User: The target is a DUF3574 domain-containing protein from Beijerinckiaceae: MMGHNGSALVCPSQTRPMAKIELLFGAQRRNSVPVSDEEWETFLATEVTPRFPDGLTVLTGYGQWRDGAGRLIKETSRLLLIWYSPEAGDTRIEVIRTAYKASFGQESVLRADGAPACVSF
The starting binder is a nanobody: QVQLVESGGGSVQPGESLRLSCQASGRSLSYFAMAWYRQAPGKQRELVARISSGGSTTYGDSAWGRFTISRDNTRNTVYLQMTSLNVEDTAVYYCNGVEFGPFGGGRGGSYWGRGTQVTVSS

The two are predicted to dock like this:
């Protein structure tokens, strides 16, 4: 849906268009204890909240996957969910991803852009 | 089962170039951190170059400025372009891959190729 030339979401009255982003943050670190709740809360306060002050949701759970040798790998994972104005560029999102990888030696931060939606508060 | 196969090694004269390839089978390299290592006779294996799953690169001291690591995930292949070769670059070159999943922190298996010989002699 996003990325079609000339396409824009038209919202019914009493709703407005919003973009949705989901980011998955793995906690495991090589040769170290996992990213703690305290470290995570500090990262949120310094790198995320200033860029998205209007609101965010964090869910903490675990992720799992099976590697090529058949081994089941599990780690704490934090899901960051943000609804934001479409005028906001994704440069803020990429800064957050880069900061997490640099701060905690992470290989990646999964980014999933949702379809835009009409939302009401 | 992940299998890494190096190719492109051979004998060259000082100052010449070679391009090494490492082709993976069994799994997509999309979630892999990939690296080239080398081992000269009587020496410990040393890092030459590393490329993250997202494309960020790091080079060992002996390779900096002369070698370039790259990846082509559509061909499931990692390359090492070597230029300005000298006799101290003579070694067996090994491809290494470390698998990471979609969550970015957890480390899966580590895989090695059998190596390809590079010989630089006048």
């Amino acid at each position: 849906m996003m990325g079609h030339n000339g396409s824009a979401l038209v919202c019914p009255s009493q709703t407005r268009p919003m973009a949705k982003i989901e980011l998955l943050f793995g906690a495991q670190r090589r040769n170290s204890v996992p990213v703690s709740d305290e470290e995570w809360e500090t990262f949120l306060a310094t790198e995320v909240t200033p860029r998205f002050p209007d609101g965010l949701t964090v869910l903490t759970g675990y992720g799992q996957w099976r590697d090529g040798a058949g081994r089941l790998i599990k780690e704490t994972s934090r899901l960051l969910l943000i609804w934001y104005s479409p005028e906001a560029g994704d440069t803020r999102i990429e800064v957050i991803r880069t900061a997490y990888k640099a701060s905690f030696g992470q290989e990646s931060v999964l980014r999933a852009d949702g379809a835009p939606a009409c939302v009401s508060f | 089962q992940v299998q890494l196969v190096e190719s492109g090694g051979g004998s060259v004269q000082p100052g010449e170039s070679l391009r090494l390839s490492c082709q993976a089978s069994g799994r997509s390299l999309s979630y892999f951190a990939m690296a080239w290592y080398r081992q000269a006779p009587g020496k410990q294996r040393e890092l030459v170059a590393r490329i993250s799953s997202g494309g960020s690169t790091t080079y060992g001291d002996s390779a900096w400025g002369r070698f370039t690591i790259s990846r082509d995930n559509t061909r499931n292949t990692v390359y090492l372009q070597m230029t300005s070769l000298n006799v101290e670059d003579t070694a067996v070159y090994y491809c290494n891959g470390v698998e990471f999943g979609p969550f970015g922190g957890g480390r899966g298996g580590s895989y090695w190729g059998r190596g390809t010989q590079v010989t630089v002699s006048s």
How does it sit?

Model: The structures are modelled, so every contact and binding effect is a prediction, not a measurement. Numbering runs sequentially along each chain, without an antibody scheme.

The binder's CDR3 loop makes most of the contacts. Its F103 lies against target L24, G63, Q64, W65 and E75, while its backbone hydrogen-bonds to target G26, D67, E75, Q106 and E107. From CDR2, R50 forms a salt bridge with target E107. This design is our first reference.

User: Binder A33 grazes target E107, and binder F100 rests against it. True or false: with A33K and F100N, the binder no longer binds as well as the reference.

Model: True, it is predicted to bind far less well, with no reliable pose. Lysine near a glutamate sounds attractive, but it may not fit, or losing the aromatic ring may outweigh any gain.

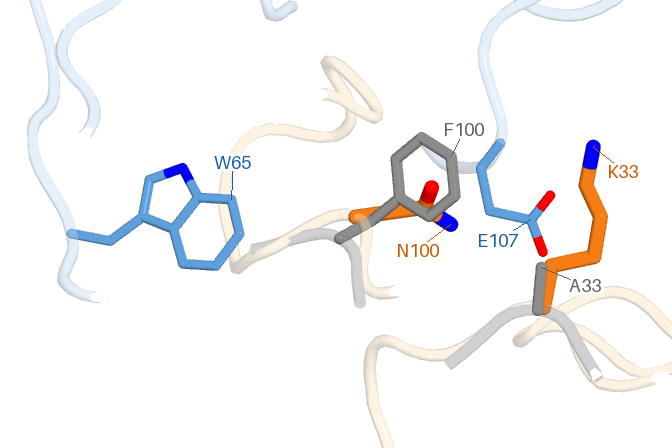
Binder A33K and F100N, with old side chains gray, new ones orange, and target W65 and E107 blue. Here and below, any dashes link polar atoms that lie close in one sampled model; the text goes by what most predictions agree on, which may be fewer bonds.

User: Binder F32 and A33 both brush target E107. If F32I and A33L were made, would binding suffer?

Model: Yes, predicted binding suffers badly, and no clear pose emerges. Such light contacts don't explain the loss; the substitutions may reshape CDR1.

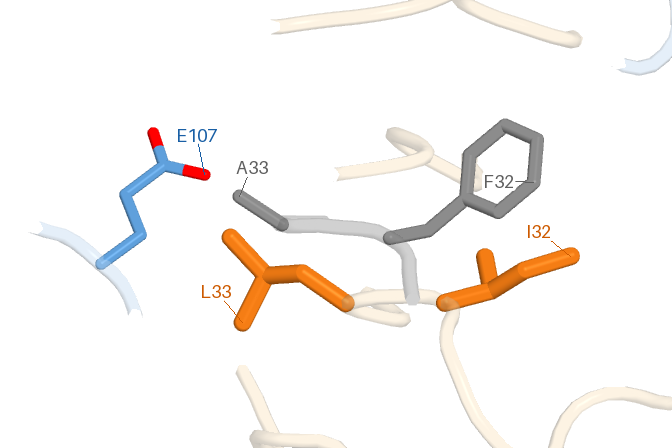
Binder F32I and A33L beside target E107.

User: Binder F103 fills the patch around target W65, and binder G108 skims target W65, D67, R71 and I73. Evaluate the effect of F103E with G108K on affinity.

Model: Predicted affinity falls steeply, and the binder's placement becomes uncertain. Glutamate probably cannot replace the ring's broad packing, though the lysine could also interfere.

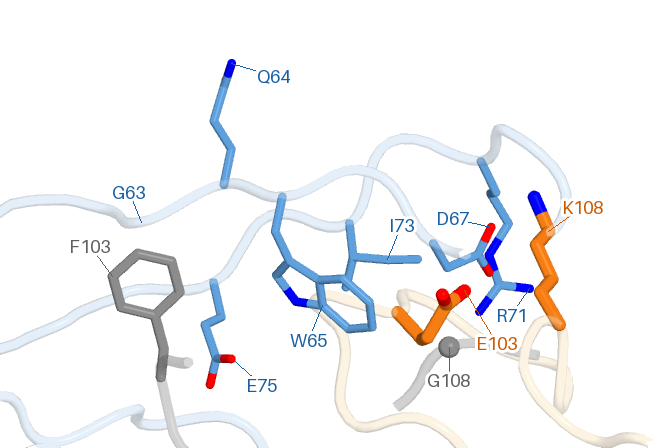
Binder F103E and G108K overlaid on the reference pose, near target W65, D67, I73 and E75.

User: Binder G106 hydrogen-bonds through its backbone to target E75, and binder G108 lies near target I73. Does the G106I, G108H variant hold on more tightly?

Model: Seemingly not; its modelled grip loosens greatly, leaving no dependable pose. Two bulky side chains may crowd a loop that runs close to the target.

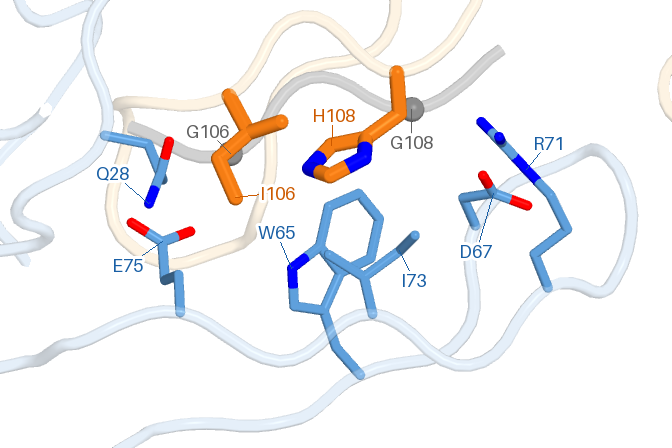
Binder G106I and G108H among target Q28, W65, I73 and E75.

User: Binder E99 lies against target W65 and D67 and hydrogen-bonds to target G68's backbone. Binder Y111 bonds to target A69's backbone. Would E99H with Y111F make the binder better?

Model: Probably not; it looks far worse and cannot be placed reliably. Histidine removes a negative charge beside target D67, but disturbing the two hydrogen bonds may cost more.

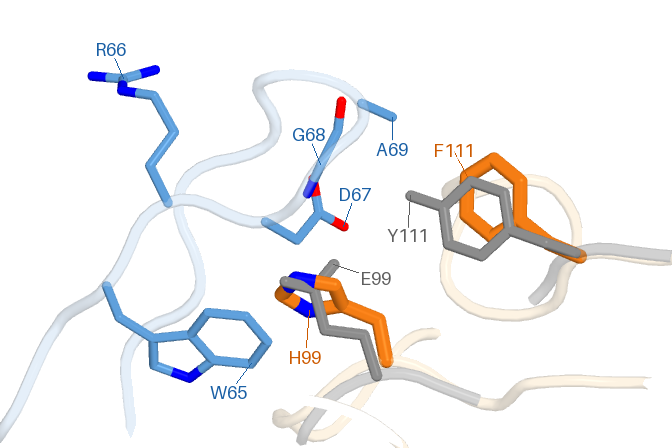
Binder E99H and Y111F overlaid on the reference pose, along target W65 to A69.

User: Binder S52 lightly meets target E107, where binder F100 also rests. True or false: with S52M and F100M, binding falls below the reference.

Model: True, predicted binding is much weaker, with no settled pose. Methionine may be too long at 52, or too flexible to replace the flat ring at 100.

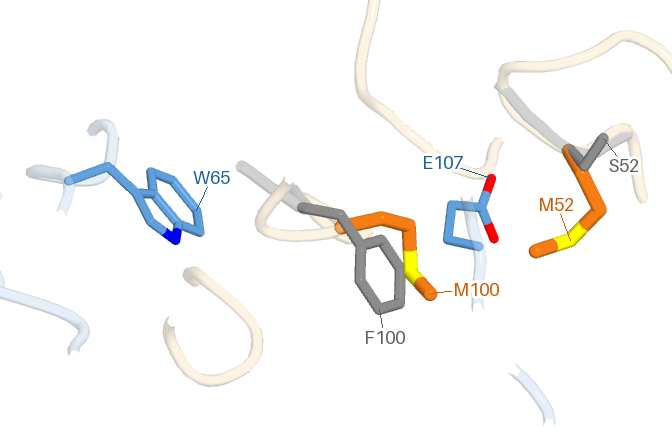
Binder S52M and F100M overlaid on the reference pose, with target W65 and E107.

User: The backbones of binder G106 and G109 bond to target E75 and D67, respectively. If G106I and G109N were made, would binding suffer?

Model: Yes, it is expected to suffer heavily, and the contacts are unresolved. G106I has now appeared in two poor variants, suggesting that branched bulk fits badly there, though it never appears alone.

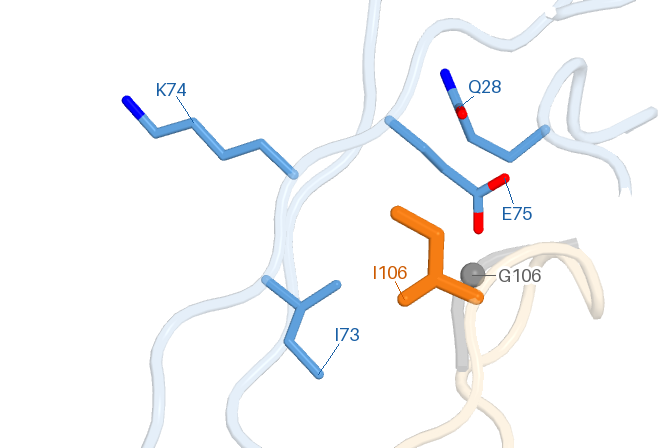
Binder G106I near target Q28, I73, K74 and E75.

User: Binder F32 just reaches target E107, and binder G109 bonds to target D67. Evaluate the effect of F32Y with G109D.

Model: Computed affinity drops sharply, with no convincing pose. Aspartate would bring a negative charge close to target D67, so repulsion is plausible, although the tyrosine may contribute.

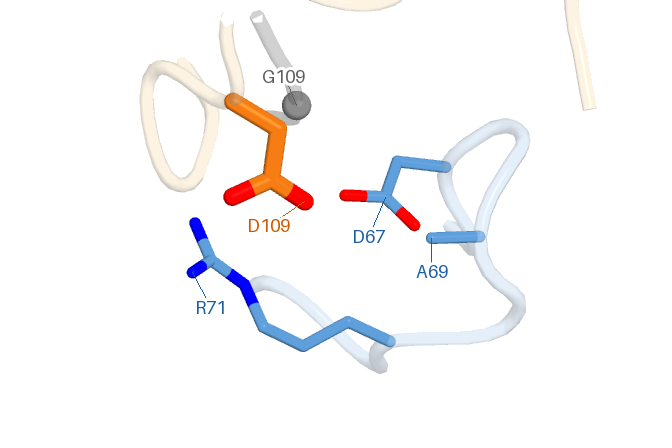
Binder G109D overlaid on the reference pose, near target D67, A69 and R71.

User: Binder F100 leans on target E107, while binder R107 lies against the similarly charged target R30. Does the F100G, R107G variant hold on more tightly?

Model: Seemingly not; its predicted grip is far looser and its position unclear. The like-charge pairing goes, but two more glycines strip away packing and may leave CDR3 too floppy.

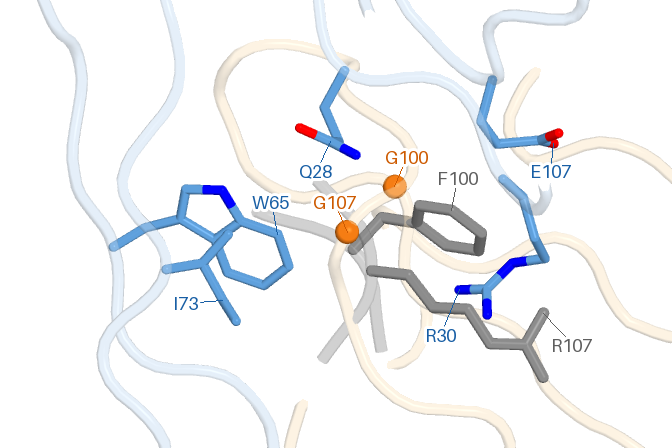
Binder F100G and R107G with target R30, W65 and E107.

User: Binder F100 contacts target E107, and binder G101 grazes target W65 and S108. Would F100P with G101D make the binder better?

Model: Probably not; it looks much worse, without a trustworthy pose. Adding proline and removing glycine both restrict the backbone, which could misdirect the loop leading to binder F103.

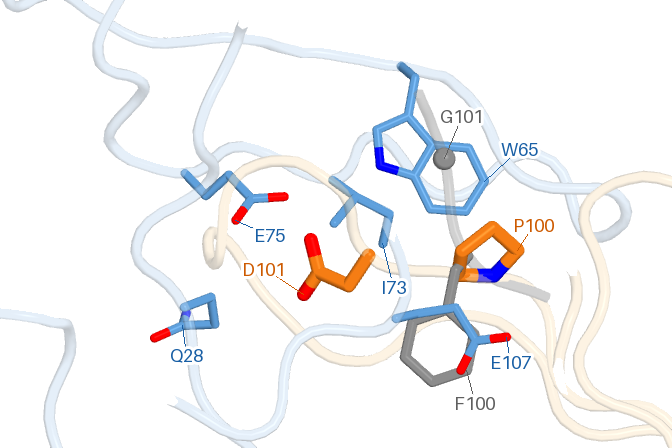
Binder F100P and G101D overlaid on the reference pose, with target W65, E75 and E107.

User: Binder S53 touches and hydrogen-bonds to target E107, and binder R107 sits against target R30. True or false: with S53R and R107E, the binder no longer binds as well as the reference.

Model: False; it is predicted to bind better. Binder R53 keeps the backbone hydrogen bond and packing with target E107, adds a salt bridge to it, and hydrogen-bonds to target S108. The binder's new E107 forms a salt bridge with target R30, and binder S52 now settles against target E107. Complementary charges probably explain the gain, though neither substitution is isolated. Both carry forward into the new reference.

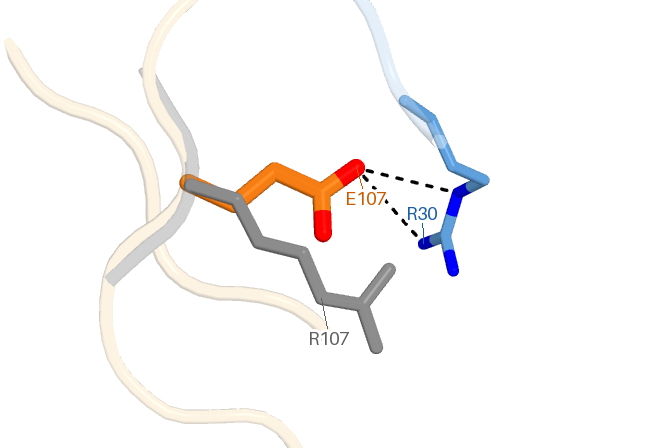
Binder R107E beside target R30.

User: Binder S52 now rests on target E107, and binder E99 still contacts target W65, D67 and G68. If S52N and E99N were made, would binding suffer?

Model: Yes, predicted binding suffers greatly, and no firm pose remains. Removing the charge beside target D67 again fails to help in combination. Asparagine may be too short at 99 to reach target G68, or too large at 52.

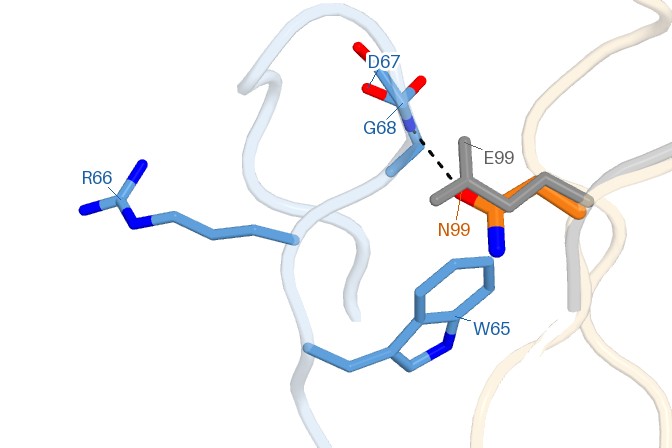
Binder E99N near target W65, R66, D67 and G68.

User: Binder F100 lies on target E107, and binder G105's backbone bonds to target Q106. Evaluate the effect of F100L with G105L.

Model: Modelled affinity decreases sharply, and the interface is unresolved. Leucine may be a poor stand-in for the ring, or may distort the loop at 105.

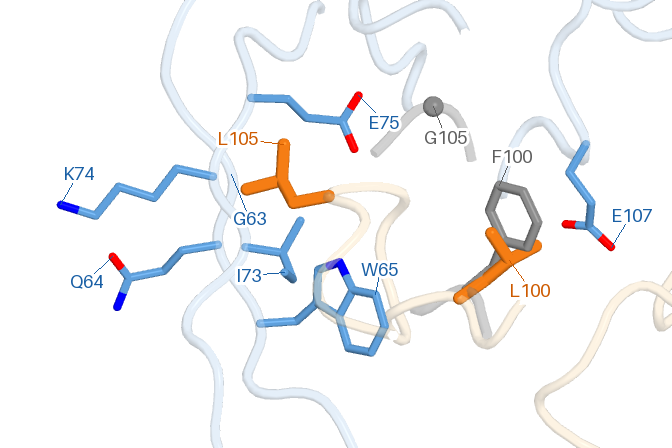
Binder F100L and G105L overlaid on the reference pose, with target W65, E75 and E107.

User: Binder G104 pairs backbone to backbone with target E107, which binder F100 also touches. Does the F100L, G104M variant hold on more tightly?

Model: Seemingly not; its computed grip is far weaker, with no credible pose. A side chain at 104 could obstruct the backbone pairing, but F100L is shared with the previous variant and could explain both losses.

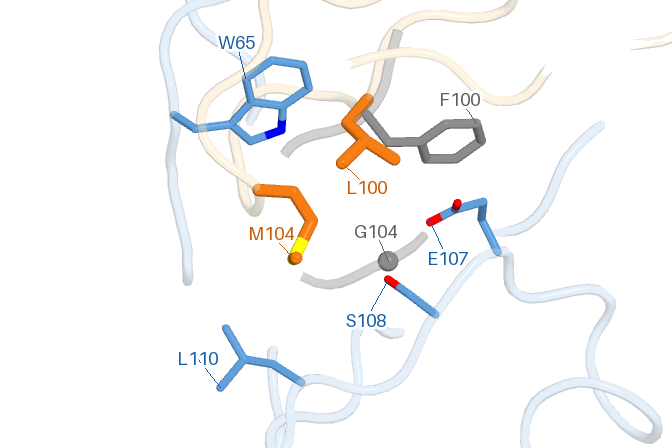
Binder F100L and G104M overlaid on the reference pose, with target W65, E107, S108 and L110.

User: Binder R53 forms a salt bridge with target E107, as binder E107 does with target R30. Would R53N with E107R make the binder better?

Model: Probably not; it looks far worse, and its placement is doubtful. The likely reason is that neither salt bridge can survive, while arginine again faces target R30.

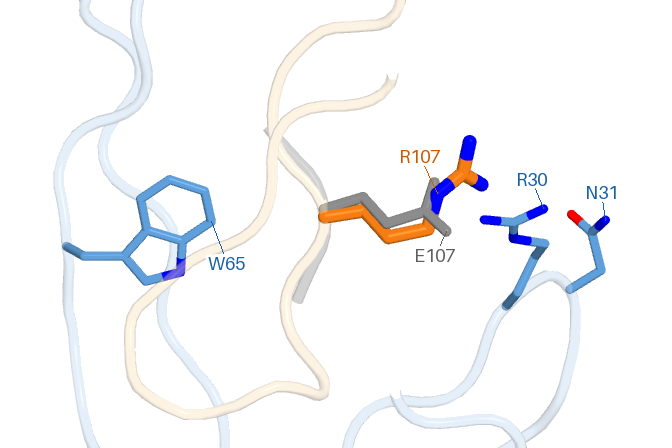
Binder E107R with target R30, N31 and W65.

User: Binder G106 and G109 make backbone hydrogen bonds to target E75 and D67. True or false: with G106A and G109V, the binder no longer binds as well as the reference.

Model: False; predicted binding improves. Both hydrogen bonds persist, binder A106 nestles against target Q28 and E75, and binder V109 against target D67 and A69. Binder R27 loses its contact with target G68. Modest nonpolar side chains seem to add packing without disturbing the backbone bonds, though their separate shares are unknown. Neither position requires glycine, and both substitutions join the reference.

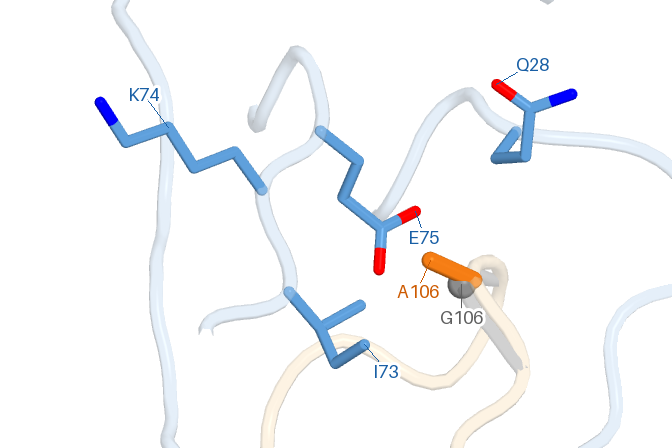
Binder A106, from G106A, near target Q28, I73, K74 and E75.

User: Which design is best overall?

Model: The one carrying S53R, G106A, R107E and G109V. It has a confidently modelled interface and is predicted to bind far better than the start: QVQLVESGGGSVQPGESLRLSCQASGRSLSYFAMAWYRQAPGKQRELVARISRGGSTTYGDSAWGRFTISRDNTRNTVYLQMTSLNVEDTAVYYCNGVEFGPFGGAEGVSYWGRGTQVTVSS

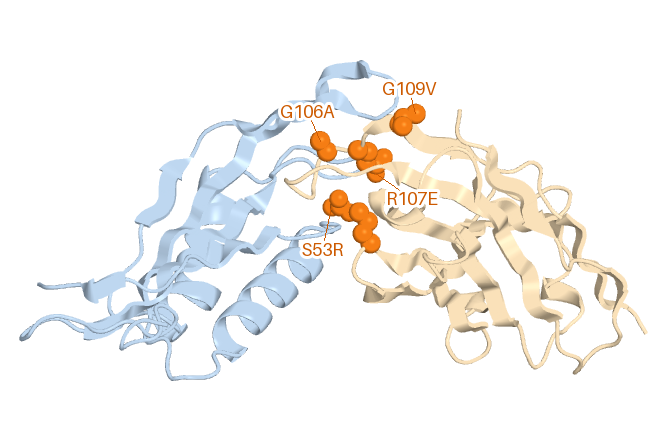
The whole final complex, with the target pale blue, the binder pale orange and the substituted side chains as orange spheres.

User: What does this target want from a binder?

Model: The predictions favor a CDR3 that lays F103 and P102 against the patch around target W65, with backbone hydrogen bonds to target G26, D67, E75 and E107. They favor complementary charges: arginine at binder 53 for target E107, and glutamate at binder 107 for target R30. They also favor compact nonpolar side chains, alanine at binder 106 and valine at 109.

Because substitutions come in pairs, the warnings are less specific. On the binder, the predictions favor keeping E99, the rings of F100 and F103, small residues at 33 and 52, and glycine at 101, 104, 105 and 108. They argue against branched bulk at 106, asparagine or aspartate at 109, and a positive charge facing target R30.